# Mutating a minibinder against a peptidyl-prolyl isomerase

The binding site on this Actinomycetota peptidyl-prolyl cis-trans isomerase mixes aromatic and aliphatic side chains with charged groups and glycine-containing loops. A binder has to cover the nonpolar surface while offering partners to the polar groups it cuts off from water. Here a helical, 64-residue minibinder faces that problem. All structures are computed, and every verdict on binding comes from a prediction rather than a measurement.

Target sequence: MEAVSATSGQKPEIEFPDGPPPADLVITDLVVGDGAEAVPGGTVEVHYVGVEFDTGDEFDSSWGRGESIEFPLRGLIQGWQDGIPGMRVGGRRQLVIPPEQAYGPAGGGHRLSGKTLIFVIDLLATR

Starting binder: QMSYYEQFKRIMKELEEMFGDDPEMQELIEYLKKQFNEGGLEEQFKMVQKLMKFLEEAKKEKSQ

The predicted pose of the binder on its target:
């Protein structure tokens, strides 16, 4: 009846906020998980999708490949390193990440330099 | 700690310094830059891991 798992195995549809991109990282729990808590510098197994704030264009997703991915938070873009700790397994979290915590200012040599990014992340496991 | 983006840029600079006059290596470097730019978090992670191993082995050969 109720209490469907926070991560039902379905790729989220991302709702875009009106207005200008936020100046700072915005963390929103769409579903709060009951499991293990991700800690700073830990390893996480996720499904995720990333879109550009301004256009809504998807630039990255684990869902299209059909497999979750496990990687250490160290080394990921700063918005993930700052925004994932405290998330619990079974949860779904949205991050709105300013360029300073992503791929840097415009002109920086990456296709996403200068862009504010929205990620929605399902935490499947952490250690 | 440096992000994989910063690490990738550092590795590319090191490869250019080690092999900068090799046309095949320059083509590889440009290919890698393109792949990193087009890839997502998973590709960035995997590329940096492989490139760090490659760079480590290349440094051993140079020091011999």
């Amino acid at each position: 009846m109720e209490a469907v798992s926070a991560t039902s195995g379905q790729k989220p549809e991302i709702e875009f906020p009106d207005g200008p991109p936020p100046a700072d990282l915005v963390i929103t729990d769409l579903v709060v998980g009951d499991g293990a808590e991700a800690v700073p510098g830990g390893t996480v197994e996720v499904h995720y999708v990333g879109v550009e704030f301004d256009t809504g264009d998807e630039f990255d997703s684990s869902w299209g490949r059909g497999e979750s991915i496990e990687f250490p938070l160290r080394g990921l873009i700063q918005g993930w390193q700052d925004g994932i700790p405290g998330m619990r397994v079974g949860g779904r979290r949205q991050l709105v990440i300013p360029p300073e915590q992503a791929y840097g200012p415009a002109g920086g040599g990456h296709r996403l330099s200068g862009k504010t990014l929205i990620f929605v992340i399902d935490l499947l496991a952490t250690r | 700690q440096m992000s994989y983006y910063e690490q990738f840029k550092r590795i590319m600079k090191e490869l250019e310094e080690m092999f900068g006059d090799d046309p095949e290596m320059q083509e590889l470097i440009e290919y890698l830059k393109k792949q990193f730019n087009e890839g997502g978090l998973e590709e960035q992670f995997k590329m940096v891991q492989k490139l760090m191993k490659f760079l480590e082995e290349a440094k051993k050969e140079k020091s011999q």

Each mutant is made from, and compared with, the template, meaning the best design so far. Mutated residues always belong to the binder.

## Gln1→Ser

Gln1, in the binder's N-terminal loop, lies against target Arg74. Serine improves predicted binding, and this mutant becomes the template. Ser1 hydrogen-bonds to target Gln81, which may be worth more than the contact it replaces.

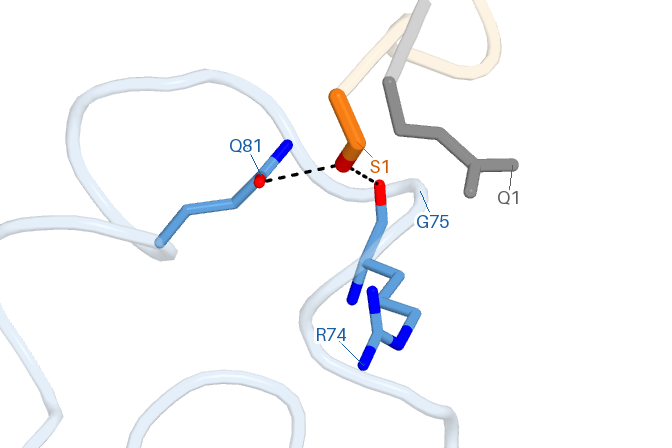
Gln1→Ser near target Arg74 and Gln81, with the old side chain gray, the new one orange and target residues blue. The close-ups each come from a single predicted structure, whose polar contacts are dashed; only those that persist from model to model count as bonds in the text.

## Gly40→Asn/Glu42→Met

Loop residue Gly40 grazes target Asp60, while Glu42 in helix 3 forms a salt bridge with target Arg65 and rests on Ile69. Predicted binding is reduced. Met42 keeps only the Ile69 contact, Asn40 adds little, and binder Leu41 loses target Phe119. Either the missing salt bridge or a shifted loop could be responsible.

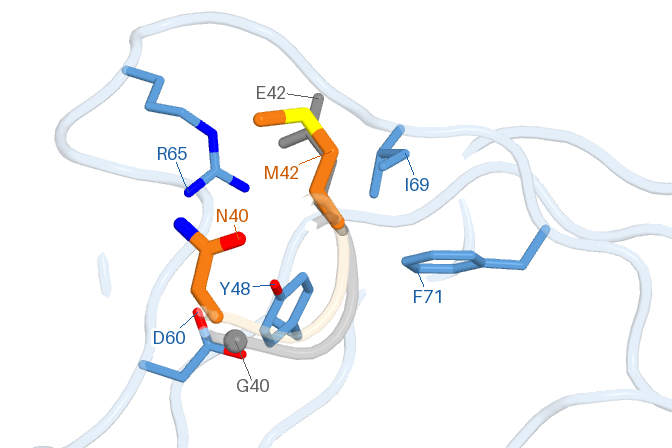
Gly40→Asn/Glu42→Met with target Asp60, Arg65 and Ile69.

## Ser3→Met/Gly40→Asn

Ser3, in the N-terminal loop, skims target Gly75, Leu76 and Ile77, and Gly40 sits beside target Asp60. The pair greatly reduces predicted binding. The binder can no longer be placed reliably, so there are no contacts to explain the drop.

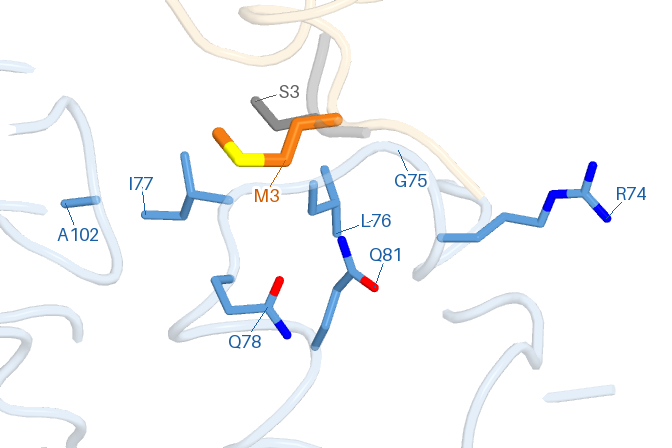
The Ser3→Met site with target Gly75, Leu76 and Ile77.

## Asn37→Ala

Asn37 in helix 2 touches target His110 and Arg111, hydrogen-bonding to the latter through both backbone and side chain. With alanine, predicted binding is reduced. Only the bond from the binder's backbone survives, suggesting that the amide side chain helps hold this target loop.

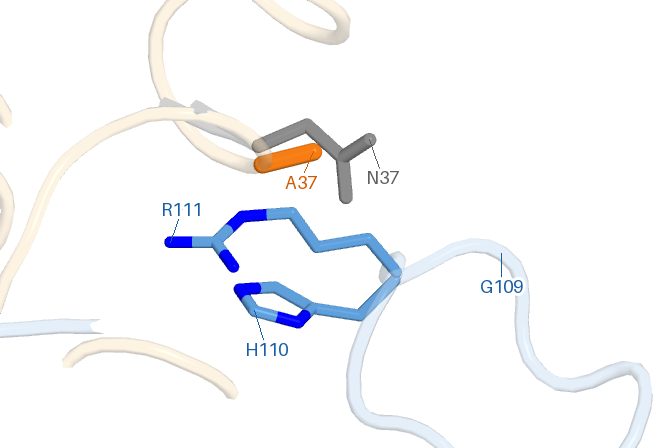
Asn37→Ala beside target His110 and Arg111.

## Ser1→Glu

The template's Ser1 hydrogen-bonds to target Gln81. Glutamate reduces predicted binding. Like the original glutamine, it lies against target Arg74 and misses Gln81, so a short polar group seems more useful here than a complementary charge.

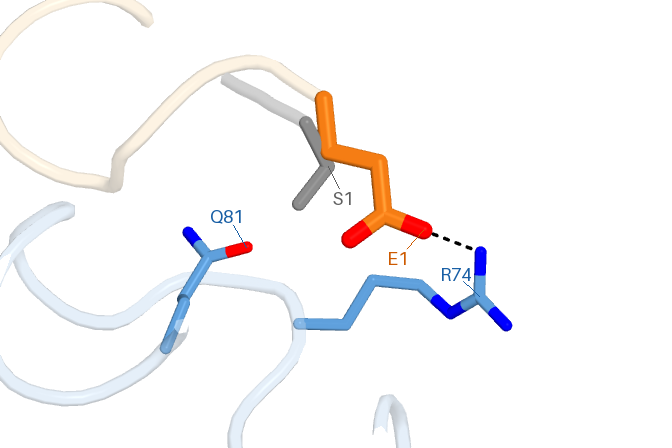
Ser1→Glu with target Arg74 and Gln81.

## Tyr5→Arg/Asn37→Ala

Tyr5 in helix 1 rests against target Tyr103 and His110, and Asn37 engages target His110 and Arg111. This mutant shows reduced predicted binding. Arg5 hardly reaches the target, Ala37 offers only backbone bonds, and other contacts rearrange, with binder Ser1 and Gln44 losing hydrogen bonds. Removing the ring probably hurts, although Asn37→Ala is already unfavorable alone.

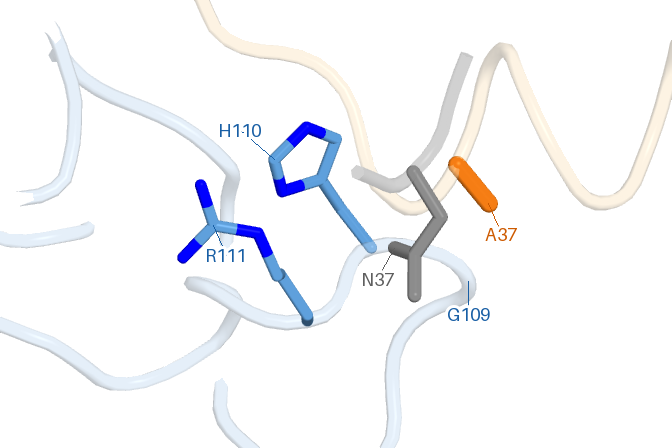
The pair's Asn37→Ala mutation near target Gly109, His110 and Arg111.

## Tyr4→Trp/Gln44→Glu

Tyr4 in helix 1 covers target Gly75 and Leu76, and Gln44 in helix 3 hydrogen-bonds to target Tyr103. Predicted binding is improved, and both mutations join Ser1 in the template.

Trp4 keeps the old contacts, including a backbone bond to Gly75, and extends onto target Phe71 and Pro72. Glu44 bonds to target His110 as well as Tyr103, and binder Leu41 now reaches target Leu76. The larger ring plausibly buries more nonpolar surface, while the carboxylate can accept bonds from both donors. Their separate contributions are unknown.

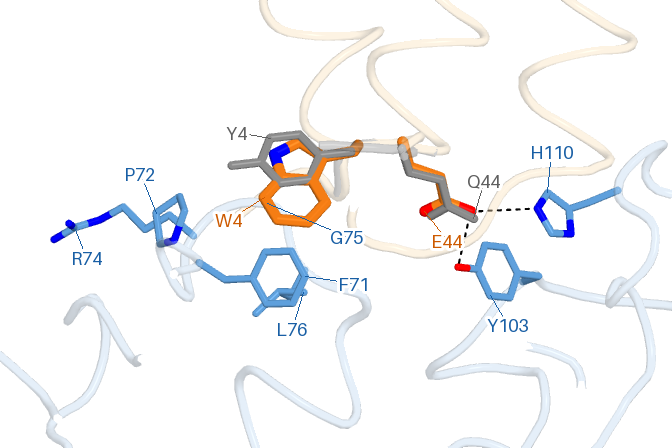
Tyr4→Trp/Gln44→Glu with target Phe71, Pro72, Tyr103 and His110.

## Phe36→Trp

Phe36 in helix 2 leans on target His110. Tryptophan brings a large reduction in predicted binding. It scarcely meets His110, and binder Ser1 loses its backbone bond to target Gln81. The indole may be too bulky to sit where the phenyl ring does.

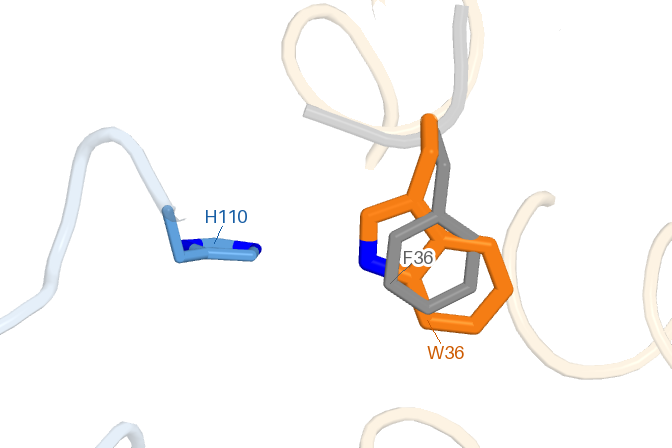
Phe36→Trp beside target His110.

## Phe36→Leu

The same phenyl ring against target His110 now gives way to a smaller, aliphatic group. Predicted binding is reduced. Leu36 makes only marginal contact, and binder Glu44 loses its bond to His110. Phenylalanine may help position the histidine for that bond.

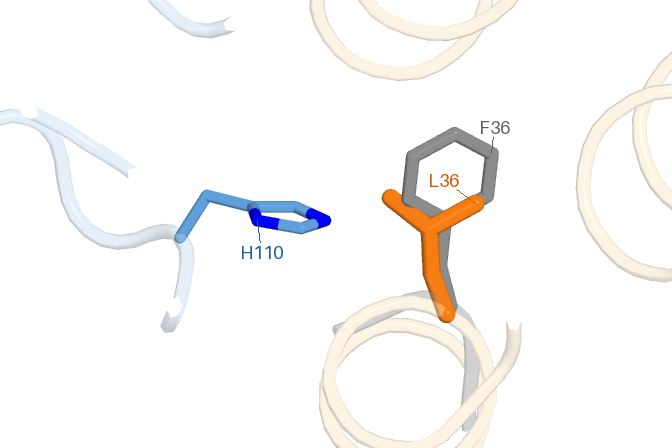
Phe36→Leu beside target His110.

## Gly39→Ala/Gly40→Asn

These glycines link helices 2 and 3. The Gly39 backbone bonds to target Arg111, while Gly40 brushes target Asp60 and Arg111. Predicted binding is essentially unchanged. Ala39 retains the backbone bond and Asn40 stays peripheral. Binder Glu44 loses its bond to target His110, and binder Phe45 leaves target Phe71, so the contacts do not explain the tolerance. The template keeps its glycines.

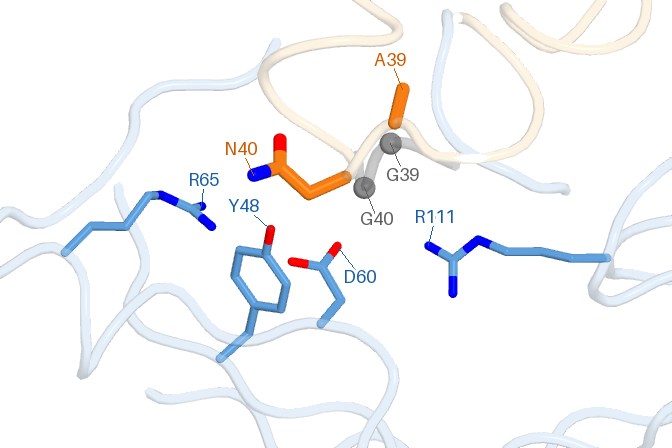
Gly39→Ala/Gly40→Asn with target Tyr48, Asp60, Arg65 and Arg111.

## Tyr5→Phe/Phe36→Tyr

Both original rings touch target His110, and Tyr5 also contacts target Tyr103 and bonds to the Gly108 backbone. Exchanging them reduces predicted binding. Both new rings still meet His110, but the Gly108 bond disappears. That loss is a likely cause, though the added hydroxyl at position 36 could contribute.

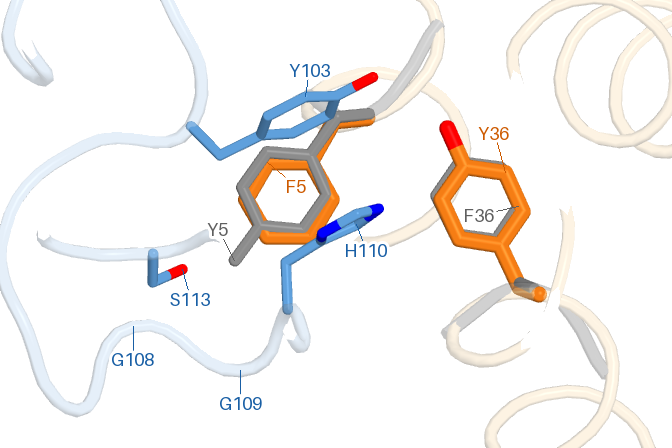
Tyr5→Phe/Phe36→Tyr with target Tyr103, Gly108 and His110.

## Glu38→Gln

Glu38, at the end of helix 2, makes glancing contact with target Arg111. Removing its charge leaves predicted binding about the same, and the mutation is not kept. Gln38 is equally peripheral, so the charge appears to matter little.

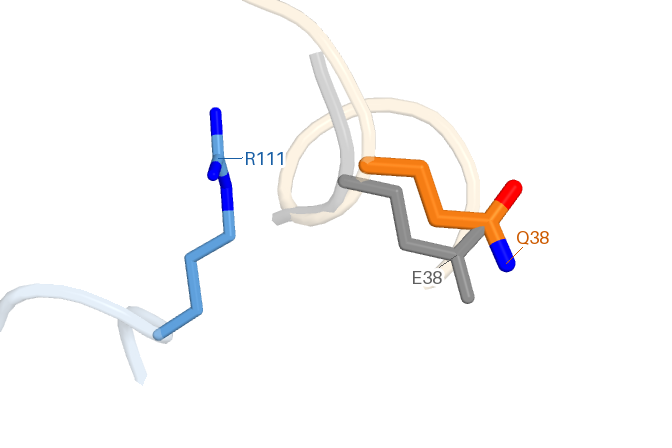
Glu38→Gln near target Arg111.

## Glu43→Asn

Glu43 in helix 3 places a negative charge near target Asp60. No real change in predicted binding follows, and the template stands. Asn43 has no consistent target partner. Any repulsion it relieves is presumably weak, perhaps screened by water.

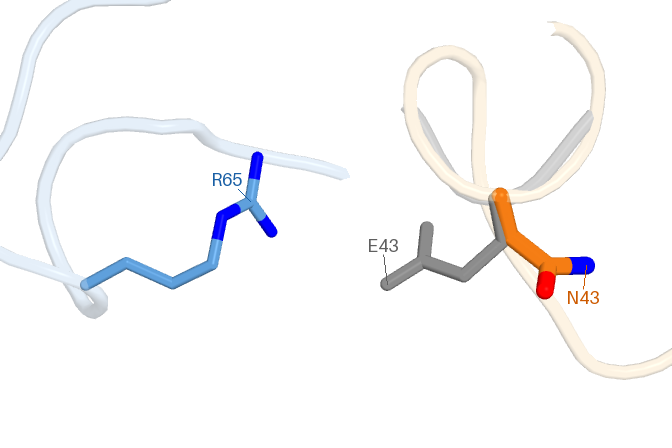
Glu43→Asn with target Arg65.

## Asn37→Ala/Glu42→Leu

In this template, Asn37 touches target His110 and bonds through its backbone to Arg111, while Glu42 pairs with target Arg65. Predicted binding holds roughly level, and neither mutation is adopted. Ala37 keeps only the backbone bond. Leu42 lies across target Arg65, Ile69 and Phe71, and binder Glu43 takes over the salt bridge, although binder Phe45 loses Phe71. These gains may offset the cost seen earlier for alanine.

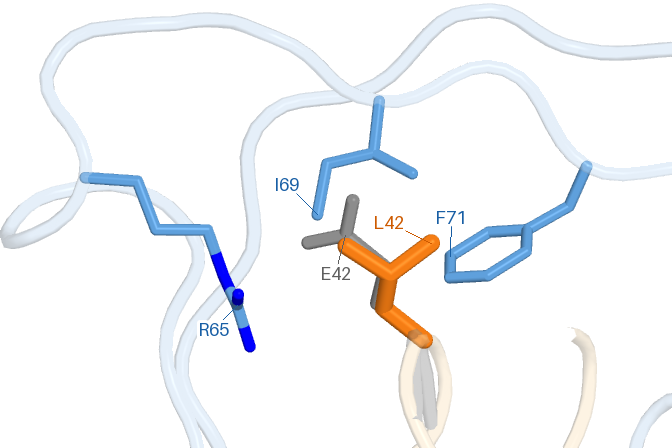
Glu42→Leu with target Arg65, Ile69 and Phe71.

## Tyr5→His/Glu42→Arg

Tyr5 supplies ring contacts and the bond to target Gly108, and Glu42 balances the charge of target Arg65. Together the mutations reduce predicted binding. His5 preserves the ring contacts without the bond, Arg42 sets a positive charge beside Arg65, and binder Ser1 loses its backbone bond to target Gln81. Lost bonds and repulsion may both count.

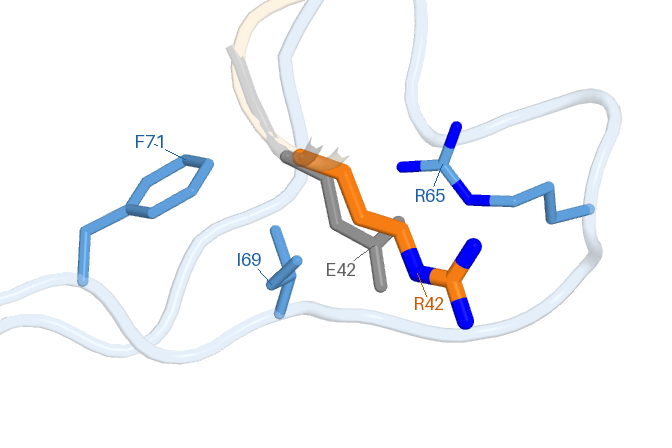
Glu42→Arg with target Arg65, Ile69 and Phe71.

## Leu41→Gln/Phe45→Leu

In helix 3, Leu41 nestles among target Tyr48, Phe71, Leu76, Trp80 and Phe119, while Phe45 covers target Phe71 and Pro72. Predicted binding is sharply reduced. Of those partners, each new side chain retains only Phe71, though the backbone bond from position 41 to target Asp60 persists. A polar amide probably suits this oily pocket poorly, but the smaller residue at 45 may share the blame.

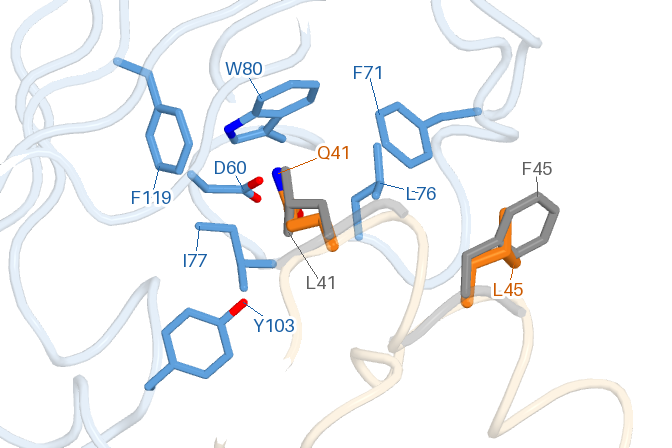
Leu41→Gln/Phe45→Leu with target Phe71, Leu76, Trp80 and Phe119.

## Gly39→Asp/Gly40→Arg

The linking glycines, next to target Arg111 and Asp60, both acquire charged side chains. The reduction in predicted binding is large. Asp39 keeps the backbone bond to Arg111, and Arg40 touches Asp60, but neither forms a salt bridge. The contacts do not account for the drop. Since alanine and asparagine are tolerated together, this pair may strain the turn or be costly to strip of water.

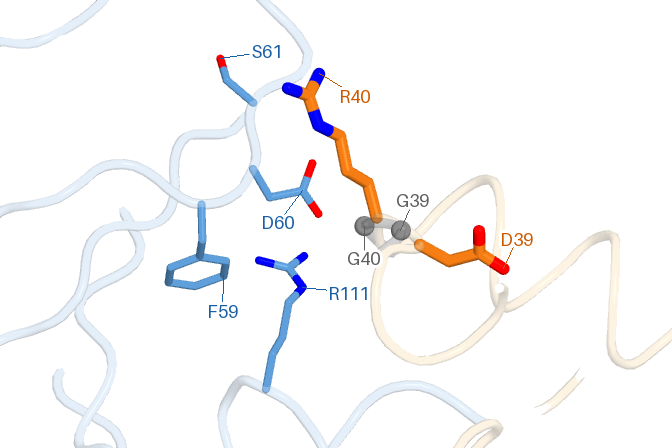
Gly39→Asp/Gly40→Arg with target Asp60 and Arg111.

## Gln1→Ser/Tyr4→Trp/Gln44→Glu

The best design carries these three mutations, and its predicted binding is greatly improved over the start, with a confidently modelled interface.

Final binder: SMSWYEQFKRIMKELEEMFGDDPEMQELIEYLKKQFNEGGLEEEFKMVQKLMKFLEEAKKEKSQ

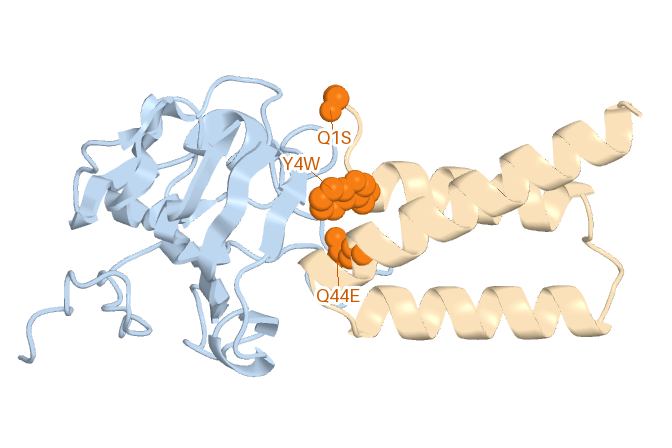
The final complex, with the target pale blue, the binder pale orange and the side chains that differ from the start as orange spheres.

## What this target wants from a binder

The predictions favor a hydrophobic center, with binder Leu41 in the target's aromatic pocket and binder Trp4 and Phe45 over target Phe71 and Pro72. Around target His110, they favor phenylalanine at binder position 36, a tyrosine at 5 that also bonds to target Gly108, asparagine at 37, and a glutamate at 44 that also bonds to target Tyr103. A small hydrogen-bonding residue at position 1 suits target Gln81. Support for the choices at 4, 5, 41, 44 and 45 comes only from paired mutations.

Target Arg65 appears to want an acidic partner, supplied from binder position 42 or, in one mutant, 43. Binder Glu38 and Glu43 each tolerate a neutral amide. The predictions argue against long side chains at position 1 and against tryptophan or leucine at 36. From paired mutations, they also argue against methionine at 3, loss of the hydroxyl at 5, the Asp39 and Arg40 combination, positive charge at 42, and a polar residue at 41 alongside a smaller one at 45.